The target is ribosomal RNA large subunit methyltransferase H from Eubacteriales.

Target sequence: MVKIKIVCVGKLKEDFYLKAQAEYVKMLGRFCDITVEELPDEPLSNVRGEKAELAVKEAEGKRILSKCEGFVIACDVAAKQLSSEEFAQKTDALMTDGNSTLCFVIGGSLGLSQEVLSRADMRLSVSKMTLPHRLFRIVLLEQVFRAFKIINHETYHK

Starting nanobody, numbered sequentially along the chain: EVQLVESGGGLVQAGESLRLSCAASGSISEILVMGWYRQPPGKQREGVAAITSDGDTDYAESVKGRFAISKANAKNTVYLQMNSLRPEDTAVYYCKVNDLRRGYWGQGTQVTVSS

Co-folded model of the target and the binder:
């Protein structure tokens, strides 16, 4: 059974997001060993200027790196986008190639550090449109679930 | 540190019932999902049943109608009632708990169903 690990910065605060995450984690349990690991974000209230923002990204990045394992997929707006079918095909190929862990990483509000991007084995863009990182986590879970439904030839994707 | 303790496994005859339990203790945050997995002899681990904190359930097709997952929130405990057991249900059964931070696994309990 493949392990799917979501390493993400920041906590879900709203009950709606918590319930949505729980639903996807429940549904994914048939297909994989799913784990969501939340990491602390850096406070932004005292962050001013480009240098200070880079320091926040680097601090969050070190926490992300400490939790990375297996094949690391960085979620990055600037990366290549895949259709749902292409993402399913890629996910299946990675598992068939012997990757026992697929580790998706989601940055905080300021995005991913260069160190995290350099560690990643692959980069993925879900959308050119900017999403709040908490909403993005839910969107990513939906896409992973959809990929497993496609891989297993179950009716869901149309 | 989080500890998961499974109990209730054993040897039974086909058609009989067993009830598994799994208690979570230690430094655990808000539990989001609890579930049961199994590993049959010579096969990969597979998902059996899962329950959310709100009580929503999901089951593998092979156990629907025979197995029931439930929980006791106050005790951070999940149960698996296994009815109408078949020899193909023979496996090591594992508890898994997902809280707000990560997932935790139990050590496993053996269930053997003889004909």
């Amino acid at each position: 059974m493949v392990k799917i690990k979501i390493v993400c910065v920041g906590k879900l605060k709203e009950d709606f997001y918590l319930k949505a995450q729980a639903e996807y984690v429940k549904m994914l349990g048939r297909f994989c060993d799913i784990t969501v690991e939340e990491l602390p974000d850096e406070p932004l209230s005292n962050v001013r200027g480009e240098k200070a923002e880079l320091a926040v990204k680097e601090a969050e990045g070190k926490r992300i790196l400490s939790k990375c394992e297996g094949f690391v997929i960085a979620c990055d707006v600037a990366a290549k986008q895949l259709s749902s079918e292409e993402f399913a095909q890629k996910t299946d190929a990675l598992m068939t190639d012997g990757n026992s862990t697929l580790c998706f990483v989601i940055g905080g509000s300021l995005g991913l550090s260069q160190e995290v991007l350099s560690r990643a084995d692959m980069r993925l863009s879900v959308s050119k449109m900017t999403l709040p990182h908490r909403l993005f986590r839910i969107v990513l879970l939906e896409q992973v679930f959809r990929a497993f439904k496609i891989i297993n030839h179950e009716t869901y994707h149309k | 540190e989080v500890q998961l303790v499974e109990s209730g496994g054993g040897l039974v005859q086909a058609g009989e019932s067993l009830r598994l339990s799994c208690a979570a203790s230690g430094s655990i945050s808000e539990i989001l999902v609890m579930g049961w997995y199994r590993q049959p002899p010579g096969k990969q681990r597979e998902g059996v049943a899962a329950i959310t904190s709100d009580g929503d359930t999901d089951y593998a097709e092979s156990v629907k109608g025979r197995f029931a997952i439930s929980k006791a929130n106050a005790k951070n405990t999940v149960y698996l009632q296994m009815n109408s057991l078949r020899p193909e249900d023979t496996a090591v059964y594992y508890c898994k708990v997902n809280d707000l931070r990560r997932g935790y696994w139990g050590q496993g309990t053996q269930v053997t169903v003889s004909s």

Every structure and outcome below was computed, and none comes from a binding experiment.

## Candidate 1: D58→Q

The mutation D58→Q, in the binder's CDR2, was predicted to weaken binding greatly. D58 had rested against target K26, whereas the mutant could not be placed reliably on the target. With target K26 and R30 both nearby, this position may need a negative charge. The starting design remained the reference, the best design so far.

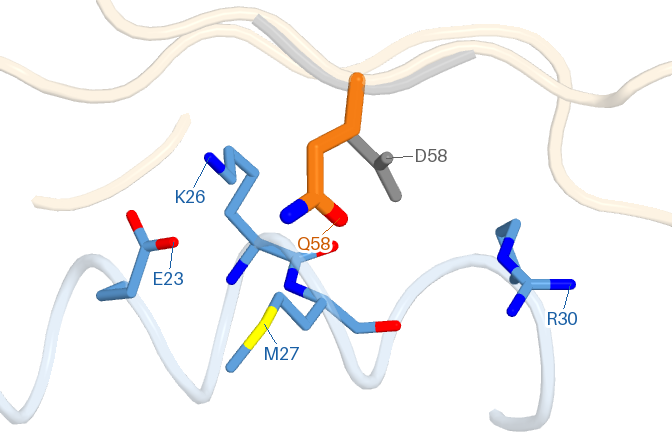
D58→Q overlaid on the reference pose near target E23, K26, M27 and R30, with the old side chain gray, the new one orange and target residues blue. These views use one predicted model apiece and draw its polar contacts as dashes; only those that persist from model to model count as bonds in the text.

## Candidate 2: D56→S and R101→Y

Together, D56→S in CDR2 and R101→Y in CDR3 left predicted binding about the same. Serine removed a negative charge beside target E23 and hydrogen-bonded to target E23 and K26. However, position 101 lost its backbone hydrogen bond to target E38, and binder D54 lost its salt bridge to target K19. Gains and losses may have cancelled, and neither mutation was kept.

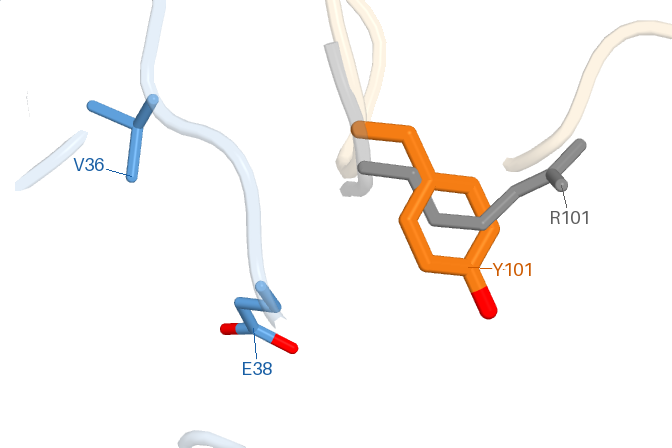
R101→Y beside target V36 and E38.

## Candidate 3: L100→Q

L100→Q in CDR3 brought a large predicted gain. Leucine had contacted only target L18. Glutamine kept that contact, reached target K11 and E38, and hydrogen-bonded to E38 and the backbone of target L12. Its amide can both donate and accept hydrogen bonds, which probably suited the polar groups around L18. This candidate became the reference.

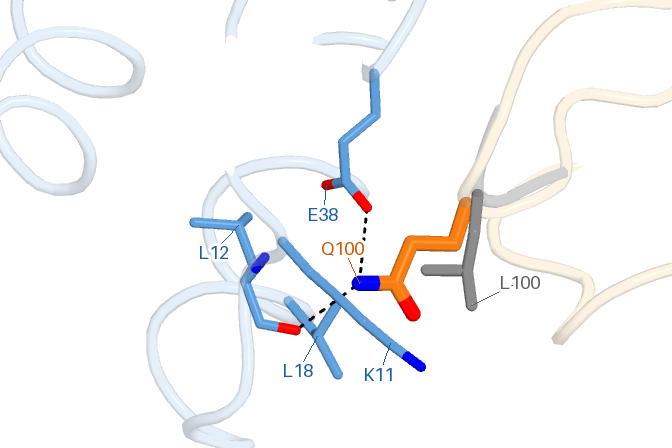
L100→Q among target K11, L12, L18 and E38.

## Candidate 4: N98→D

N98→D in CDR3 was computed to be strongly unfavorable and was discarded. Both side chains lay against target V25, but elsewhere binder Y37 lost its hydrogen bond to the backbone of target G29, and binder K96 lost one to target T35. Aspartate and asparagine have nearly the same shape, so the likely cost was placing a charge against a hydrophobic surface.

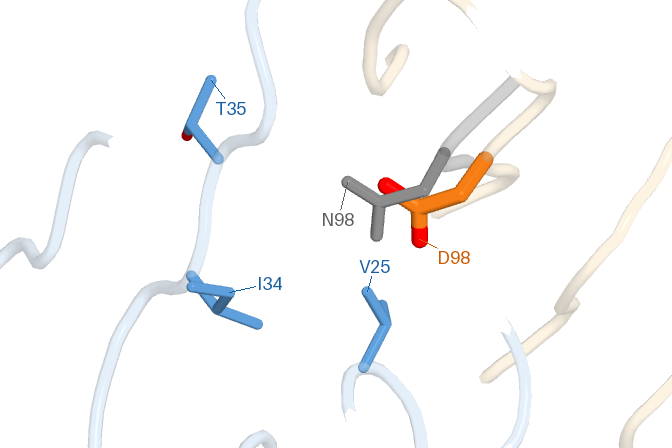
N98→D near target V25, I34 and T35.

## Candidate 5: A50→V

With A50→V in CDR2, the binder badly underperformed the reference in silico. Alanine had sat against target K26, and the valine mutant had no dependable binding geometry. There may be no room for two more methyl groups here, and alanine was retained.

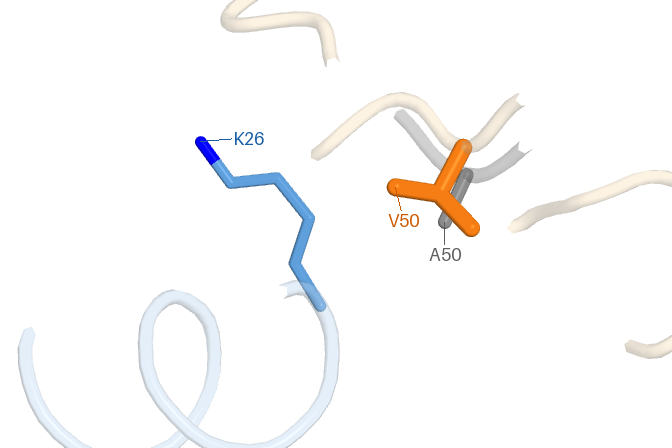
A50→V beside target K26.

## Candidate 6: G103→A

G103→A in CDR3 was expected neither to help nor to hurt. Glycine had only grazed target T35, and alanine made fuller contact, but binder K96 lost its hydrogen bond to the same threonine. The exchange appeared roughly even, and the reference stood.

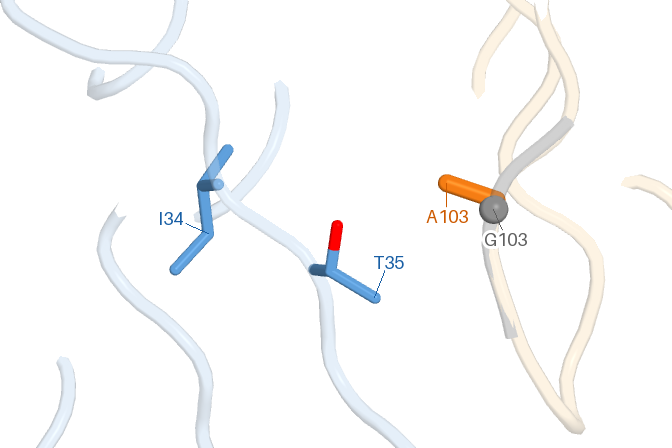
G103→A near target I34 and T35.

## Candidate 7: V33→I

A large predicted loss followed V33→I in CDR1. Valine had nestled against target A22, V25 and K26 on one face of a helix, while isoleucine left the binder's placement uncertain. The fit was perhaps too close to admit even one extra carbon, and valine stayed.

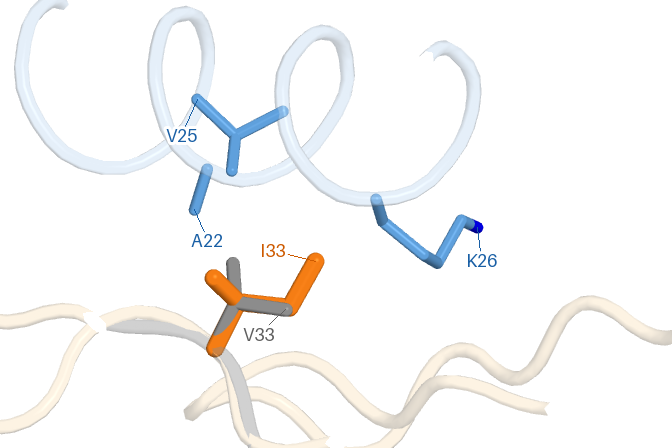
V33→I overlaid on the reference pose near target A22, V25 and K26.

## Candidate 8: E30→R

E30→R in CDR1 was predicted to strengthen binding. Glutamate had scarcely reached target L18, whereas arginine lay against it and formed a salt bridge with target D15. A long side chain with a positive tip plausibly served both the hydrophobic residue and its acidic neighbor. The new reference carried E30→R and L100→Q.

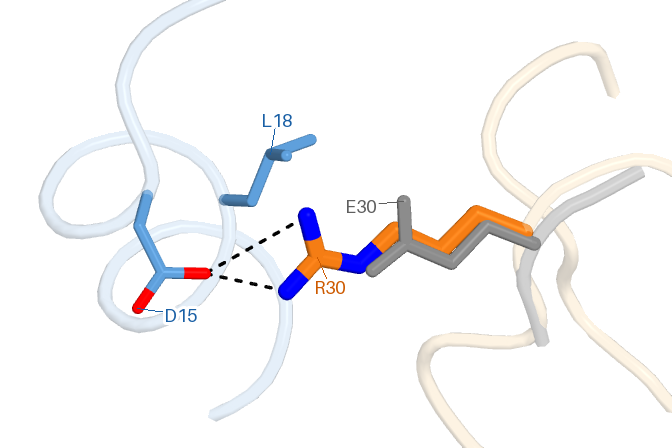
E30→R beside target D15 and L18.

## Candidate 9: D56→W

D56→W in CDR2 was expected to hurt binding severely and was dropped. It removed the negative charge near target E23, yet no trustworthy complex emerged. Since serine had been tolerated here in candidate 2, the bulk of tryptophan was a likelier cause than the loss of aspartate.

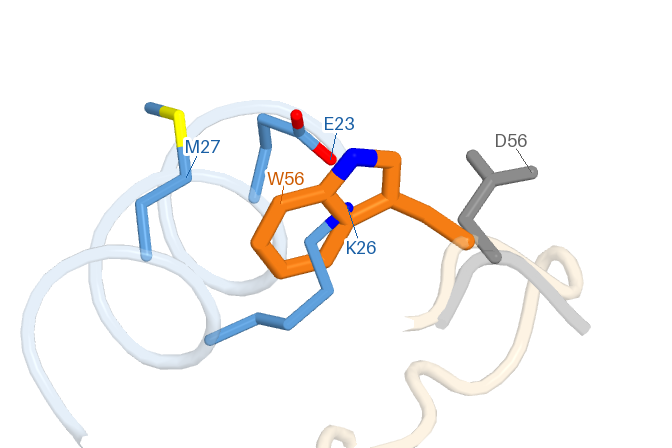
D56→W overlaid on the reference pose near target E23, K26 and M27.

## Candidate 10: T57→D and K96→S

The pairing of T57→D in CDR2 with K96→S in CDR3 was computed to be highly unfavorable. Position 57 merely brushed target K26 before and after. Binder K96, however, had made a salt bridge to target D33 and hydrogen bonds to target T35 and the I34 backbone, and the short serine held no lasting contact. This suggested that losing lysine did the damage, although neither mutation was tested alone. Both were rejected.

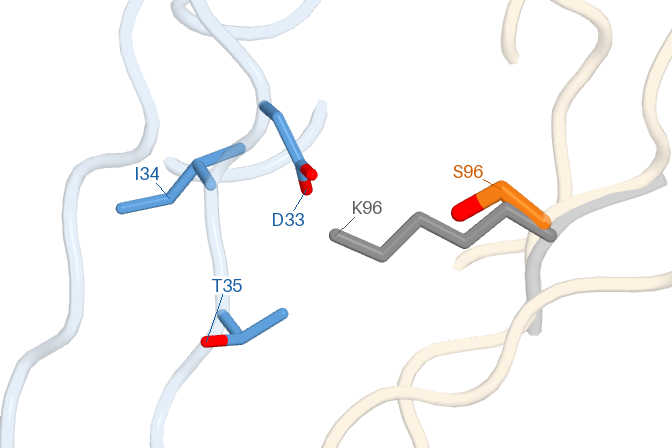
K96→S near target D33, I34 and T35.

## Candidate 11: Y59→T

Predicted binding was essentially unchanged by Y59→T in CDR2. Tyrosine had only skimmed target R30, and threonine made no persistent contact, so there was apparently little to lose. The reference kept its tyrosine.

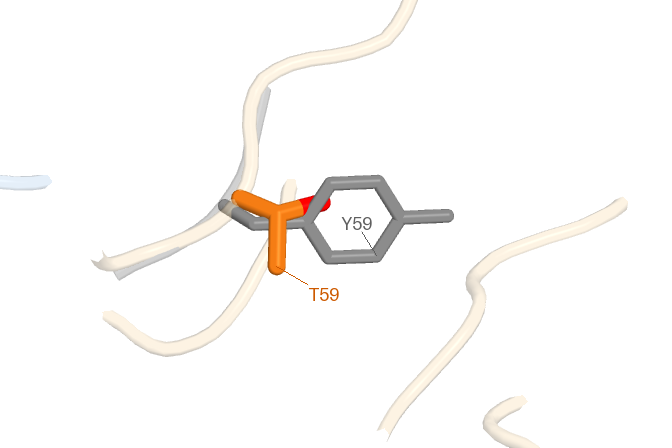
Y59→T, with no target residue close enough to draw.

## Candidate 12: D56→S and G103→S

Combining D56→S in CDR2 with G103→S in CDR3 gave a predicted gain. S56 again replaced a like-charge pairing with hydrogen bonds to target E23 and K26. S103 pressed against target T35 and hydrogen-bonded to it, while binder K96 lost its own bond to that residue.

Serine thus supplied a replacement bond that alanine could not offer in candidate 6. Neither serine was tested alone, so the credit belonged to the pair, and both entered the reference.

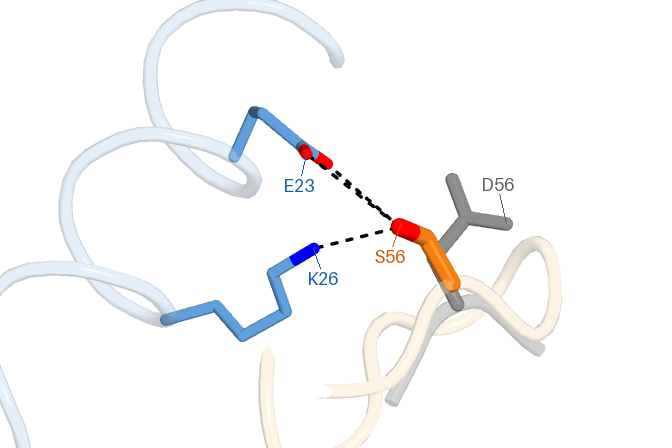
D56→S beside target E23 and K26.

## Candidate 13: R30→Y and S56→N

A binder carrying R30→Y in CDR1 and S56→N in CDR2 underperformed in silico. Tyrosine still touched target L18 but could not form the salt bridge to target D15, and asparagine lost the hydrogen bonds to target E23 and K26. A salt bridge between binder D58 and target R30 also disappeared. Either mutation could have been responsible, and neither was kept.

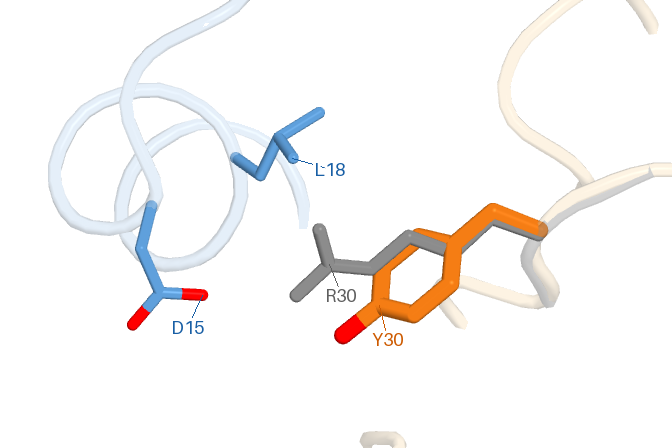
Binder R30→Y beside target D15 and L18.

## Candidate 14: Y59→N

Y59→N in CDR2 was computed to be about neutral and was not adopted. Like tyrosine, asparagine made only glancing contact with target R30. Together with the threonine result, this suggested that position 59 contributed little to the interface.

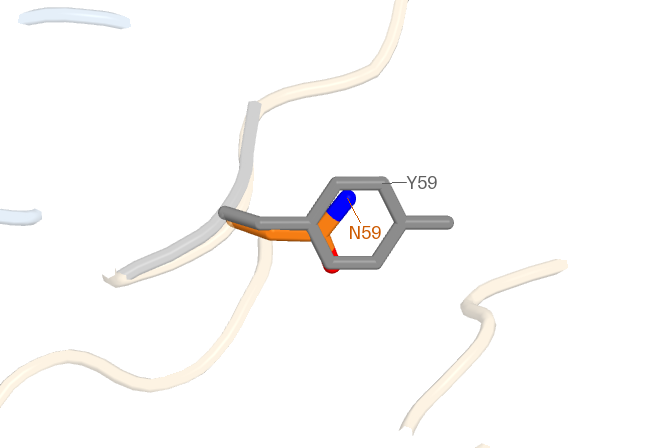
Y59→N, with no target residue near enough to show.

## Candidate 15: L32→V

L32→V in CDR1 was predicted to weaken binding. Leucine had spanned target L18 and A22, but the shorter valine reached only A22. Binder R30 also lost contact with target L18, and binder Q100 lost both its contact with target K11 and its hydrogen bond to the target L12 backbone. Leucine may therefore have helped position its neighbors, and it was retained.

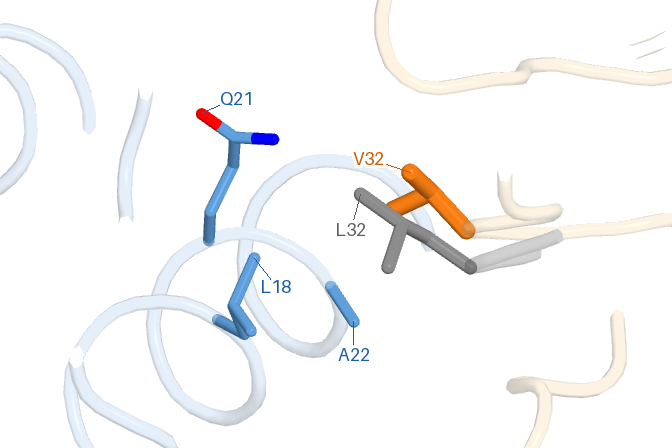
L32→V near target L18, Q21 and A22.

## What the predictions favor

The best design was candidate 12, which carried E30→R, D56→S, L100→Q and G103→S. It far outperformed the starting nanobody in silico, and its interface was predicted with confidence.

Final sequence: EVQLVESGGGLVQAGESLRLSCAASGSISRILVMGWYRQPPGKQREGVAAITSDGSTDYAESVKGRFAISKANAKNTVYLQMNSLRPEDTAVYYCKVNDQRRSYWGQGTQVTVSS

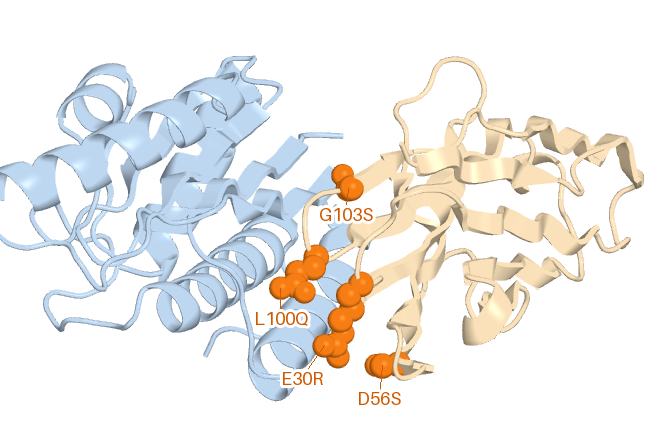
The final complex, with the target pale blue, the binder pale orange and side chains that differ from the start as orange spheres.

Along the target helix bearing L18, A22, V25 and K26, the predictions favor closely fitted, uncharged binder side chains: leucine at 32, valine at 33, alanine at 50 and asparagine at 98.

Around this core they favor matched polar groups. Glutamine at 100, bonding to target L12 and E38, gave the largest predicted gain. Binder R30, D58 and K96 offer opposite charges to target D15, R30 and D33, respectively. Serines at 56 and 103, favored as a pair, supply hydrogen bonds to target E23, K26 and T35. Binder Y37, Q44, T52, R102 and W105 also contact the target but were never varied, while position 59 tolerated both replacements.

The predictions argue against extra bulk at binder positions 33 and 50, a large aromatic residue at 56, a shorter side chain at 32 and a negative charge at 98. They also disfavor giving up the charge at 58 and, less certainly, at 96.